The target is the DUF3617 domain-containing protein from Halomonas chromatireducens.

Target sequence: MPFRSLLAATVLMLPLTAVAESPNIVPGQWQFTSTTSVEGDMPIPDQTESHQECIVQGDLDDADFQFLEVEEGCELLEHNVSADGVDYKMVCHADGGQADIDGRMDFLGERVEGSVNIQTDSPMGEMTMNTTIEGERLGDC

Starting nanobody, numbered sequentially: EVQLVESGGGLVQAGGSLRLSCVASGILLEDSPNAWYRQPPGNERDWVATIYATFTFYADSVKGRFTVSRDNAKNTLYLQMNSLEPEDTATYYCWDNANKIWGQGTLVTVSS

All structures and outcomes described here are computed predictions, not experimental measurements.

## Candidate 1

The starting nanobody, our initial template, receives T54L, F57V and Y58V in CDR2. Thr54 grazes target Asp95, Phe57 packs against target Val38, Ile44, Gln47, Met127 and Met129, and Tyr58's backbone hydrogen-bonds to that same Gln47. With these mutations, predicted binding weakens sharply. No reliable pose emerges, perhaps because valine cannot fill Phe57's largely hydrophobic site.

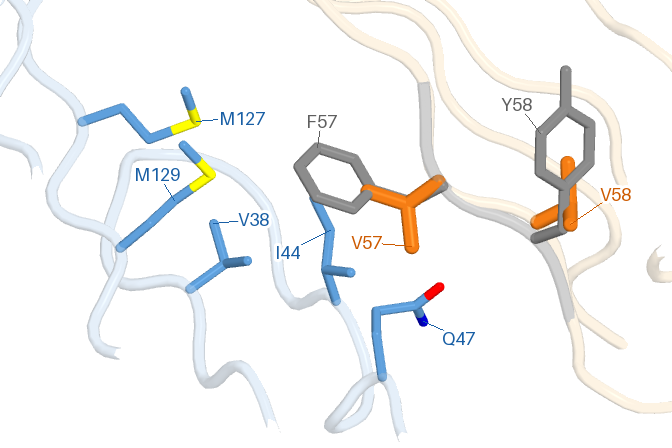
F57V and Y58V overlaid on the template's pose near target Ile44 and Gln47, with old side chains gray, new ones orange and target residues blue. Throughout, dashed lines are the polar contacts of just the one model drawn; only those that persist from model to model count as bonds in the text.

## Candidate 2

S32Y and P33V alter CDR1, where Ser32 brushes target Met124 and Pro33 contacts target Met42 and Met124. F55Y alters a CDR2 ring resting on target Thr120, Met127 and Met129. Within the binder, these changes decrease predicted affinity. Tyr32 gains packing against Met124, Val33 loses it, and Tyr55 keeps the same partners. Losing proline's rigidity or burying a hydroxyl may be the cost.

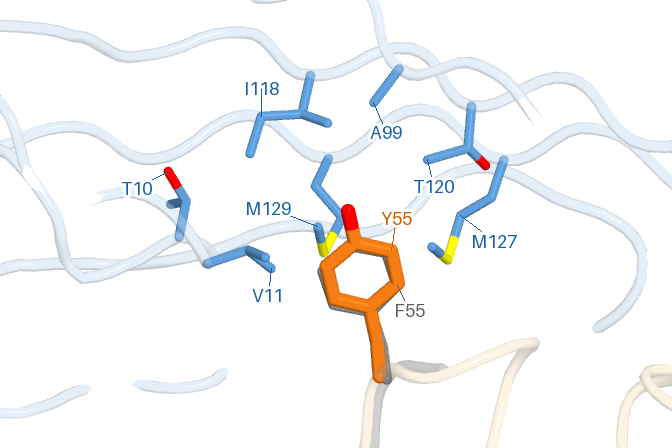
F55Y beside target Thr120, Met127 and Met129.

## Candidate 3

S32L, Y52K and Y58W come together. CDR2's Tyr52 hydrogen-bonds to the target backbone at Asp41 and Glu126 and packs against target Met124 and Met127, while Ser32 and Tyr58 meet target Met124 and Gln47, respectively. If these mutations were made, binding would probably be compromised. The pose shifts, Lys52 touches only target Met42, and the hydrogen bonds from positions 52 and 58 disappear, a plausible cause.

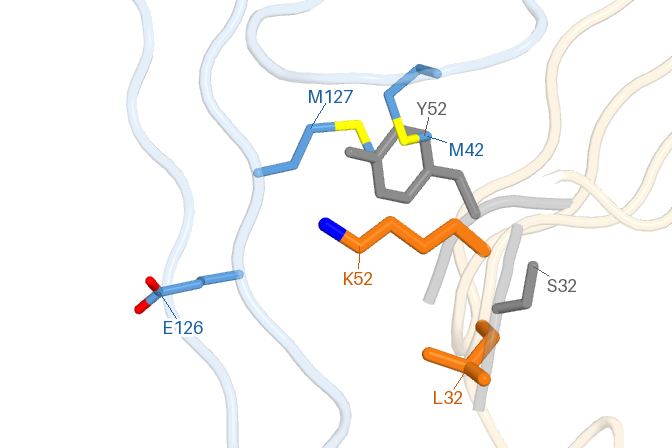
Y52K and S32L near target Met42, Glu126 and Met127, with the template overlaid on the new pose.

## Candidate 4

D31I replaces a CDR1 aspartate skimming target Met124, and F55M replaces the ring on target Thr120, Met127 and Met129. If the binder takes on both, its engagement will likely be severely impaired. Ile31 stays marginal, while Met55 retains only Met127, suggesting that a flexible chain covers this patch less well than a ring.

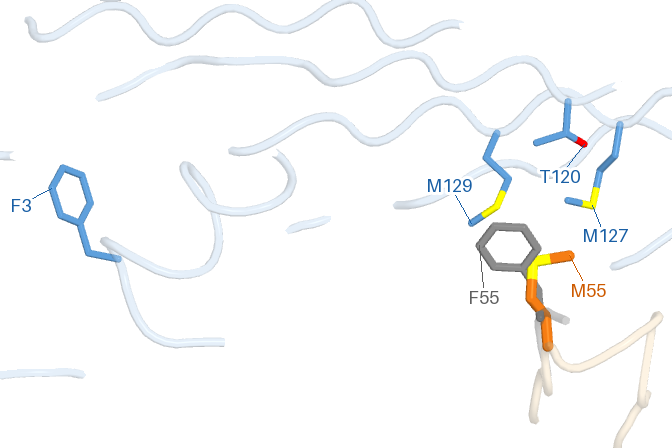
F55M beside target Thr120, Met127 and Met129.

## Candidate 5

E30S changes a CDR1 residue grazing target Met124, while F55L and F57I replace both rings over target Met127 and Met129. The combination is predicted to be strongly unfavorable for binding. The binder cannot be placed confidently, which suggests that hydrophobicity without aromatic shape is insufficient here.

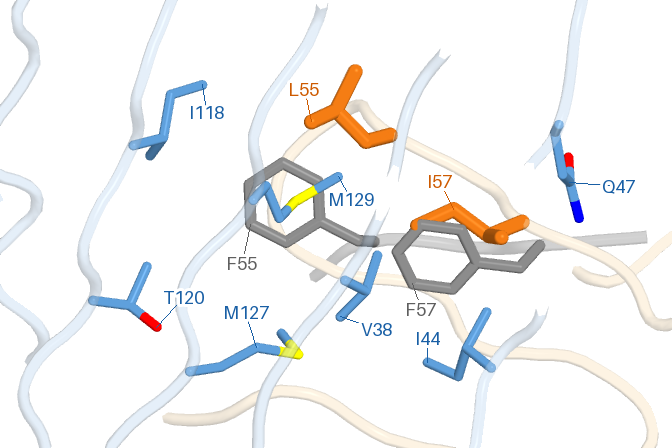
F57I and F55L among target Val38, Ile44, Met127 and Met129.

## Candidate 6

F55L and F57N replace the same rings, which share target Met127 and Met129. Our calculations indicate that the pair strongly disfavors complex formation. No dependable pose results. Leucine offers less surface, and polar asparagine probably suits the hydrophobic site poorly.

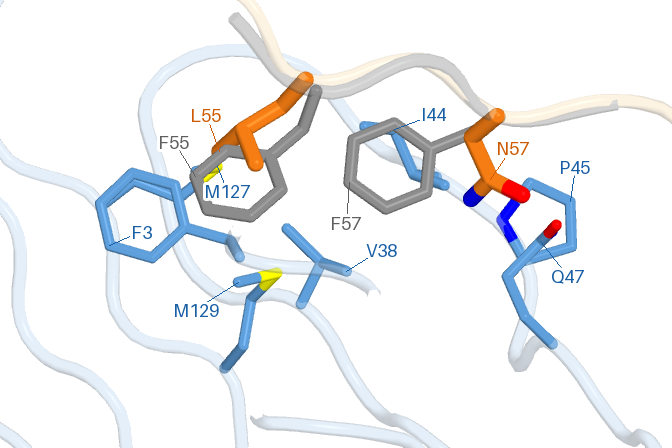
F57N and F55L overlaid on the template's pose near target Ile44, Met127 and Met129.

## Candidate 7

D31I, at the edge of target Met124, joins Y52M, at the tyrosine bonded to the backbone of target Asp41 and Glu126. With this pair, modelled binding weakens. Ile31 now packs against Met124, but Met52 keeps only target Met127, and binder Ala35 and Tyr37 lose target Met42. Although binder Asn97 gains a hydrogen bond to Asp41, the losses apparently dominate.

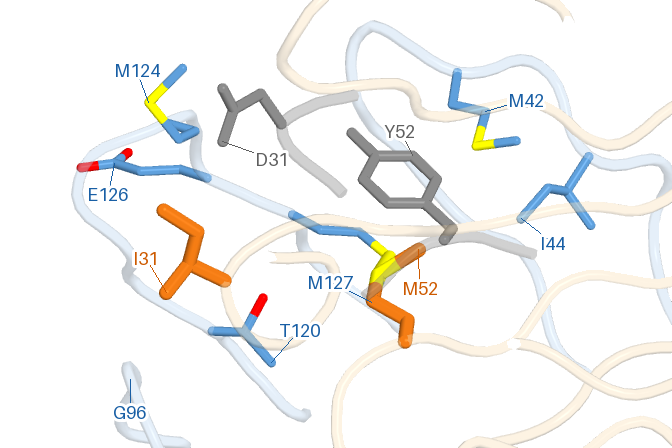
Y52M and D31I near target Met42, Met124, Glu126 and Met127.

## Candidate 8

Y52F and N97S alter two residues that hydrogen-bond to target Asp41's backbone. Asn97, in CDR3, also rests against target Met42. These changes greatly decrease the binder's predicted affinity, leaving its pose uncertain. Phenylalanine lacks the hydroxyl and serine has less reach, so both polar anchors may be lost.

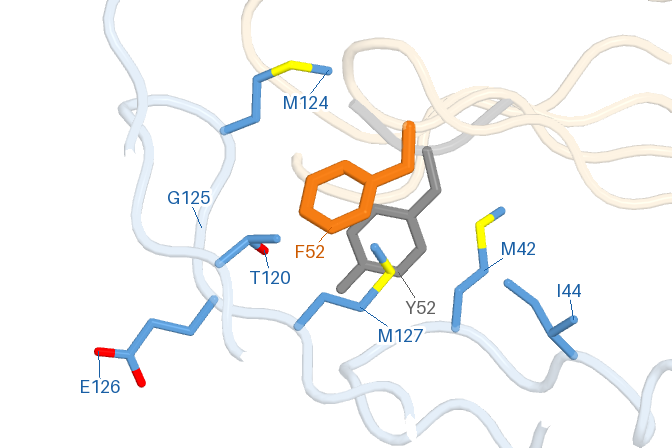
Y52F beside target Met42, Glu126 and Met127.

## Candidate 9

E30W enlarges a residue skimming target Met124, and F57L shrinks the one nestled among target Val38, Ile44, Gln47, Met127 and Met129. If both were made, binding would probably be badly compromised. No convincing pose forms. As with other Phe57 replacements, the missing ring is a likely cause, though tryptophan's effect is not isolated.

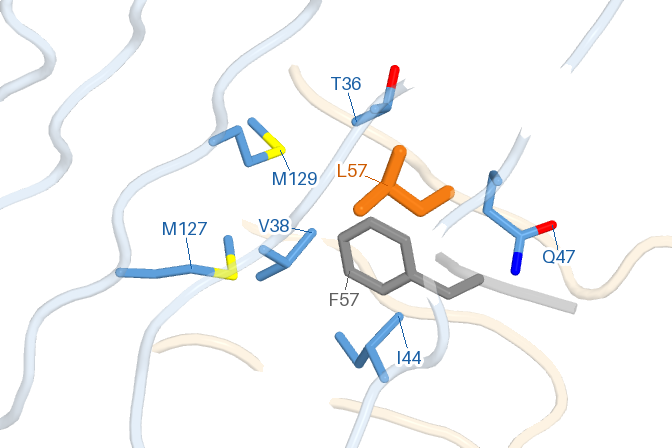
F57L among target Val38, Ile44, Gln47 and Met129.

## Candidate 10

S32F changes the serine brushing target Met124, and N97K the asparagine contacting target Asp41 and Met42. If the binder takes these on, its engagement will likely be greatly impaired. Phe32 stays peripheral and Lys97 keeps the hydrogen bond to Asp41's backbone, but binder Tyr37 and Trp95 lose Met42. The longer lysine may disturb the fit, though the contacts hardly explain so large a drop.

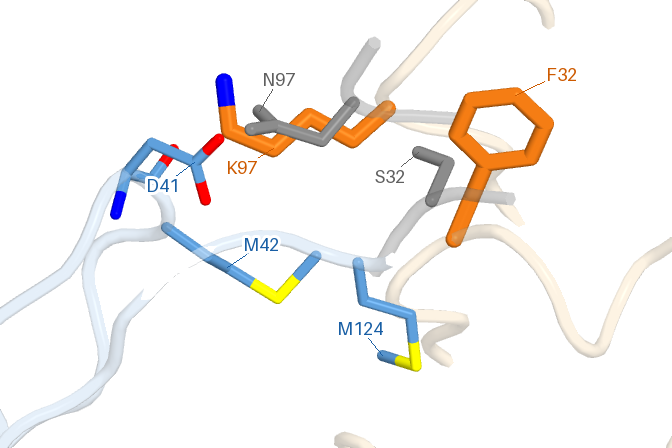
N97K and S32F near target Asp41, Met42 and Met124.

## Candidate 11

T50D replaces a CDR2 threonine lying against target Ile44, and N97L replaces the amide bonded to target Asp41's backbone. The pair is computed to be highly unfavorable for binding, and no trustworthy pose appears. A charge beside isoleucine is probably costly, and leucine's side chain cannot hydrogen-bond.

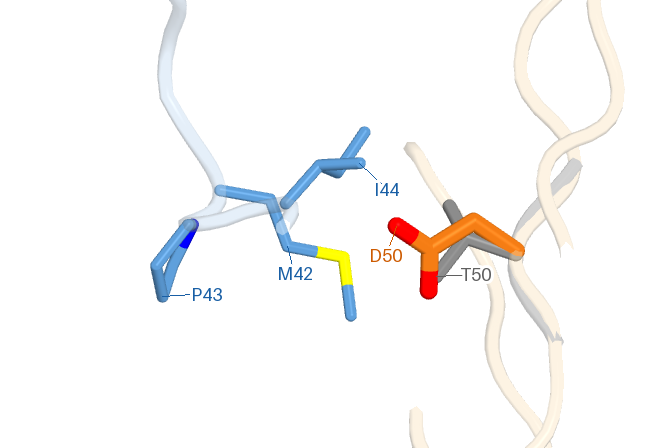
T50D overlaid on the template's pose near target Met42, Pro43 and Ile44.

## Candidate 12

S32H, T50V and N97T alter residues meeting target Met124, Ile44 and Asp41, respectively. Our calculations indicate that they heavily disfavor complex formation. The pose is unresolved. Valine resembles threonine in size, so suspicion falls more on losing Asn97's reach or enlarging Ser32.

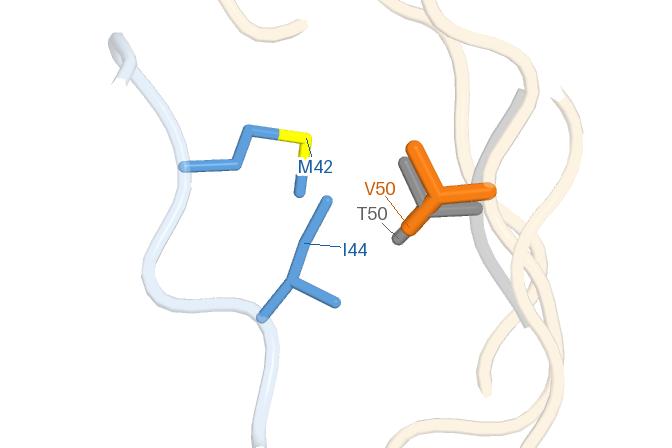
T50V beside target Met42 and Ile44.

## Candidate 13

D31E, T50A and I51F come together. Asp31 grazes target Met124, Thr50 rests on target Ile44, and CDR2's Ile51 has no consistent target contact. With these mutations, predicted binding improves, and this candidate becomes the template.

The new side chains touch the target lightly at most. However, binder Tyr52 gains target Met42 and binder Ala53 gains target Met127, while binder Pro33 loses target Met124 and binder Tyr37 and Trp95 lose Met42. CDR2 may settle more snugly, but no single mutation can take the credit.

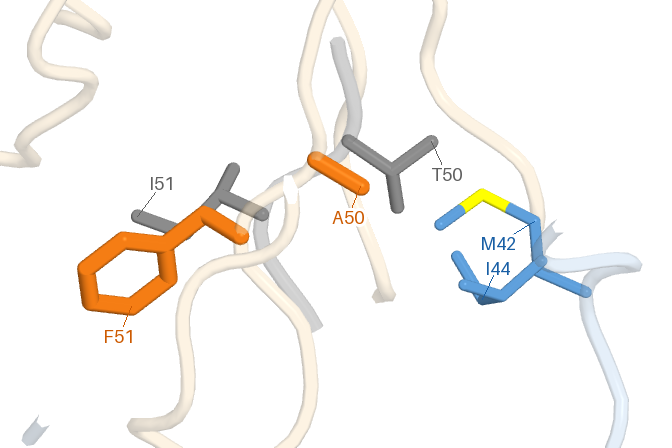
T50A and I51F near target Met42 and Ile44.

## Candidate 14

The new template receives P33F, N34H and Y52F. Pro33 packs against target Met42, Asn34 brushes it, and Tyr52 bonds to the backbone of target Asp41 and Glu126. These changes sharply decrease the binder's expected affinity. The pose shifts: Phe33 reaches target Met127 and binder Lys100 forms a salt bridge with Asp41, but positions 52 and 97 lose their bonds to the target backbone. The new contacts seem unable to replace those anchors.

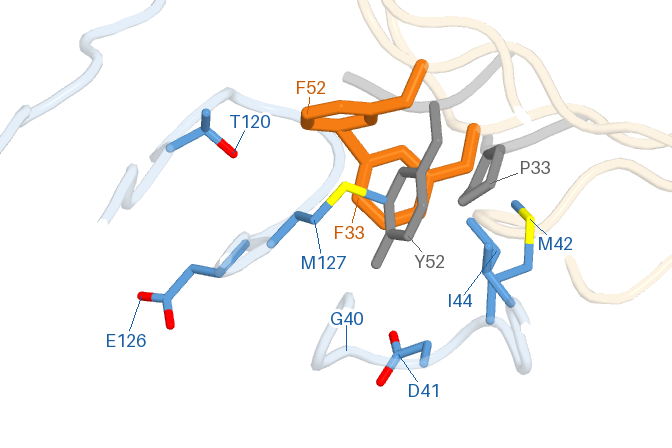
Y52F and P33F near target Asp41, Met42, Glu126 and Met127.

## Candidate 15

P33V, Y52R and F57N replace the proline on target Met42, the tyrosine bridging target Asp41 and Glu126, and the ring between target Val38 and Met129. If these were made, binding would probably be severely compromised. No reliable pose remains, plausibly because two aromatics give way to polar side chains on a hydrophobic surface.

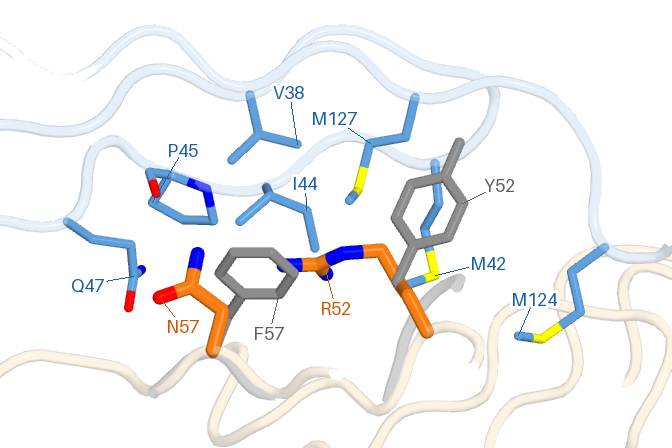
Y52R and F57N overlaid on the template's pose near target Val38, Met42, Ile44 and Met127.

## Candidate 16

E30Y and E31Y replace two CDR1 glutamates that skim target Met124, with Glu31 also grazing target Pro123. If the binder takes on both, its engagement will likely be enhanced, so they are carried forward. Both tyrosines pack against Pro123, while binder Tyr52 loses target Gly40. Aromatic rings stack well on proline, which may explain the gain, although removing two negative charges could also help.

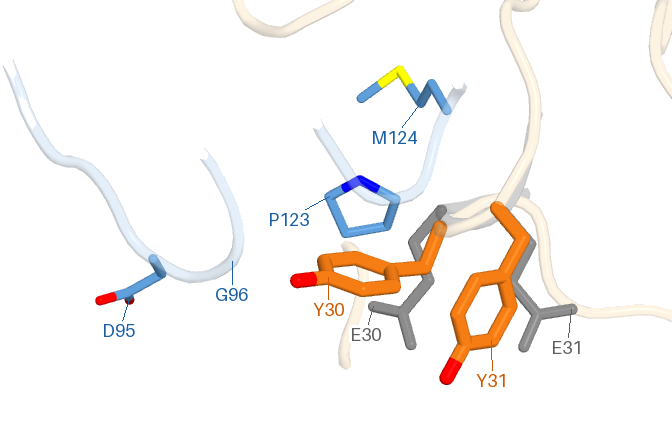
E30Y and E31Y near target Asp95, Pro123 and Met124.

## What the predictions favor

The best design overall is candidate 16, carrying E30Y, D31Y, T50A and I51F relative to the start. It has a confidently modelled interface and is predicted to bind better than the starting nanobody.

Final sequence: EVQLVESGGGLVQAGGSLRLSCVASGILLYYSPNAWYRQPPGNERDWVAAFYATFTFYADSVKGRFTVSRDNAKNTLYLQMNSLEPEDTATYYCWDNANKIWGQGTLVTVSS

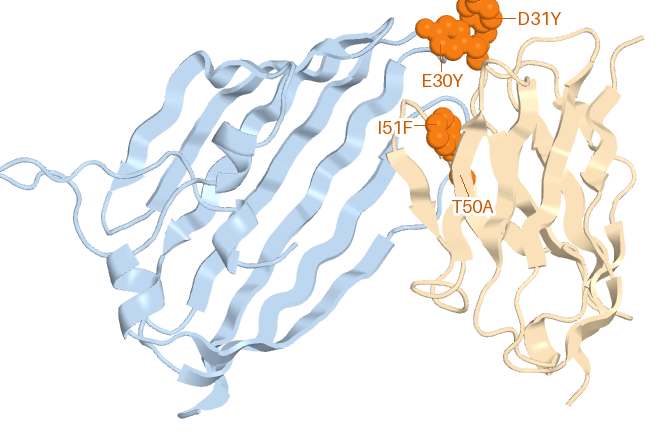
The final complex, with the target pale blue, the binder pale orange and side chains that differ from the start as orange spheres.

The predictions favor an aromatic CDR2 over the target's methionine-rich surface. Binder Phe55 and Phe57 cover target Met127 and Met129, and binder Tyr52 combines packing with hydrogen bonds to the target backbone at Asp41 and Glu126. Binder Asn97 adds a compact polar anchor at Asp41. Around this core, binder Pro33 and Ala35 meet target Met42, framework Trp47 covers target Ile44 and Pro45, and binder Tyr58's backbone holds target Gln47.

The modelled gains come from a small residue at binder position 50 alongside phenylalanine at 51, and from tyrosines at 30 and 31 facing target Pro123. The predictions argue against enlarging binder Ser32 or replacing Pro33, Tyr52, Phe55, Phe57 or Asn97, even conservatively. Because every candidate combines mutations, each of these single-position preferences remains an inference.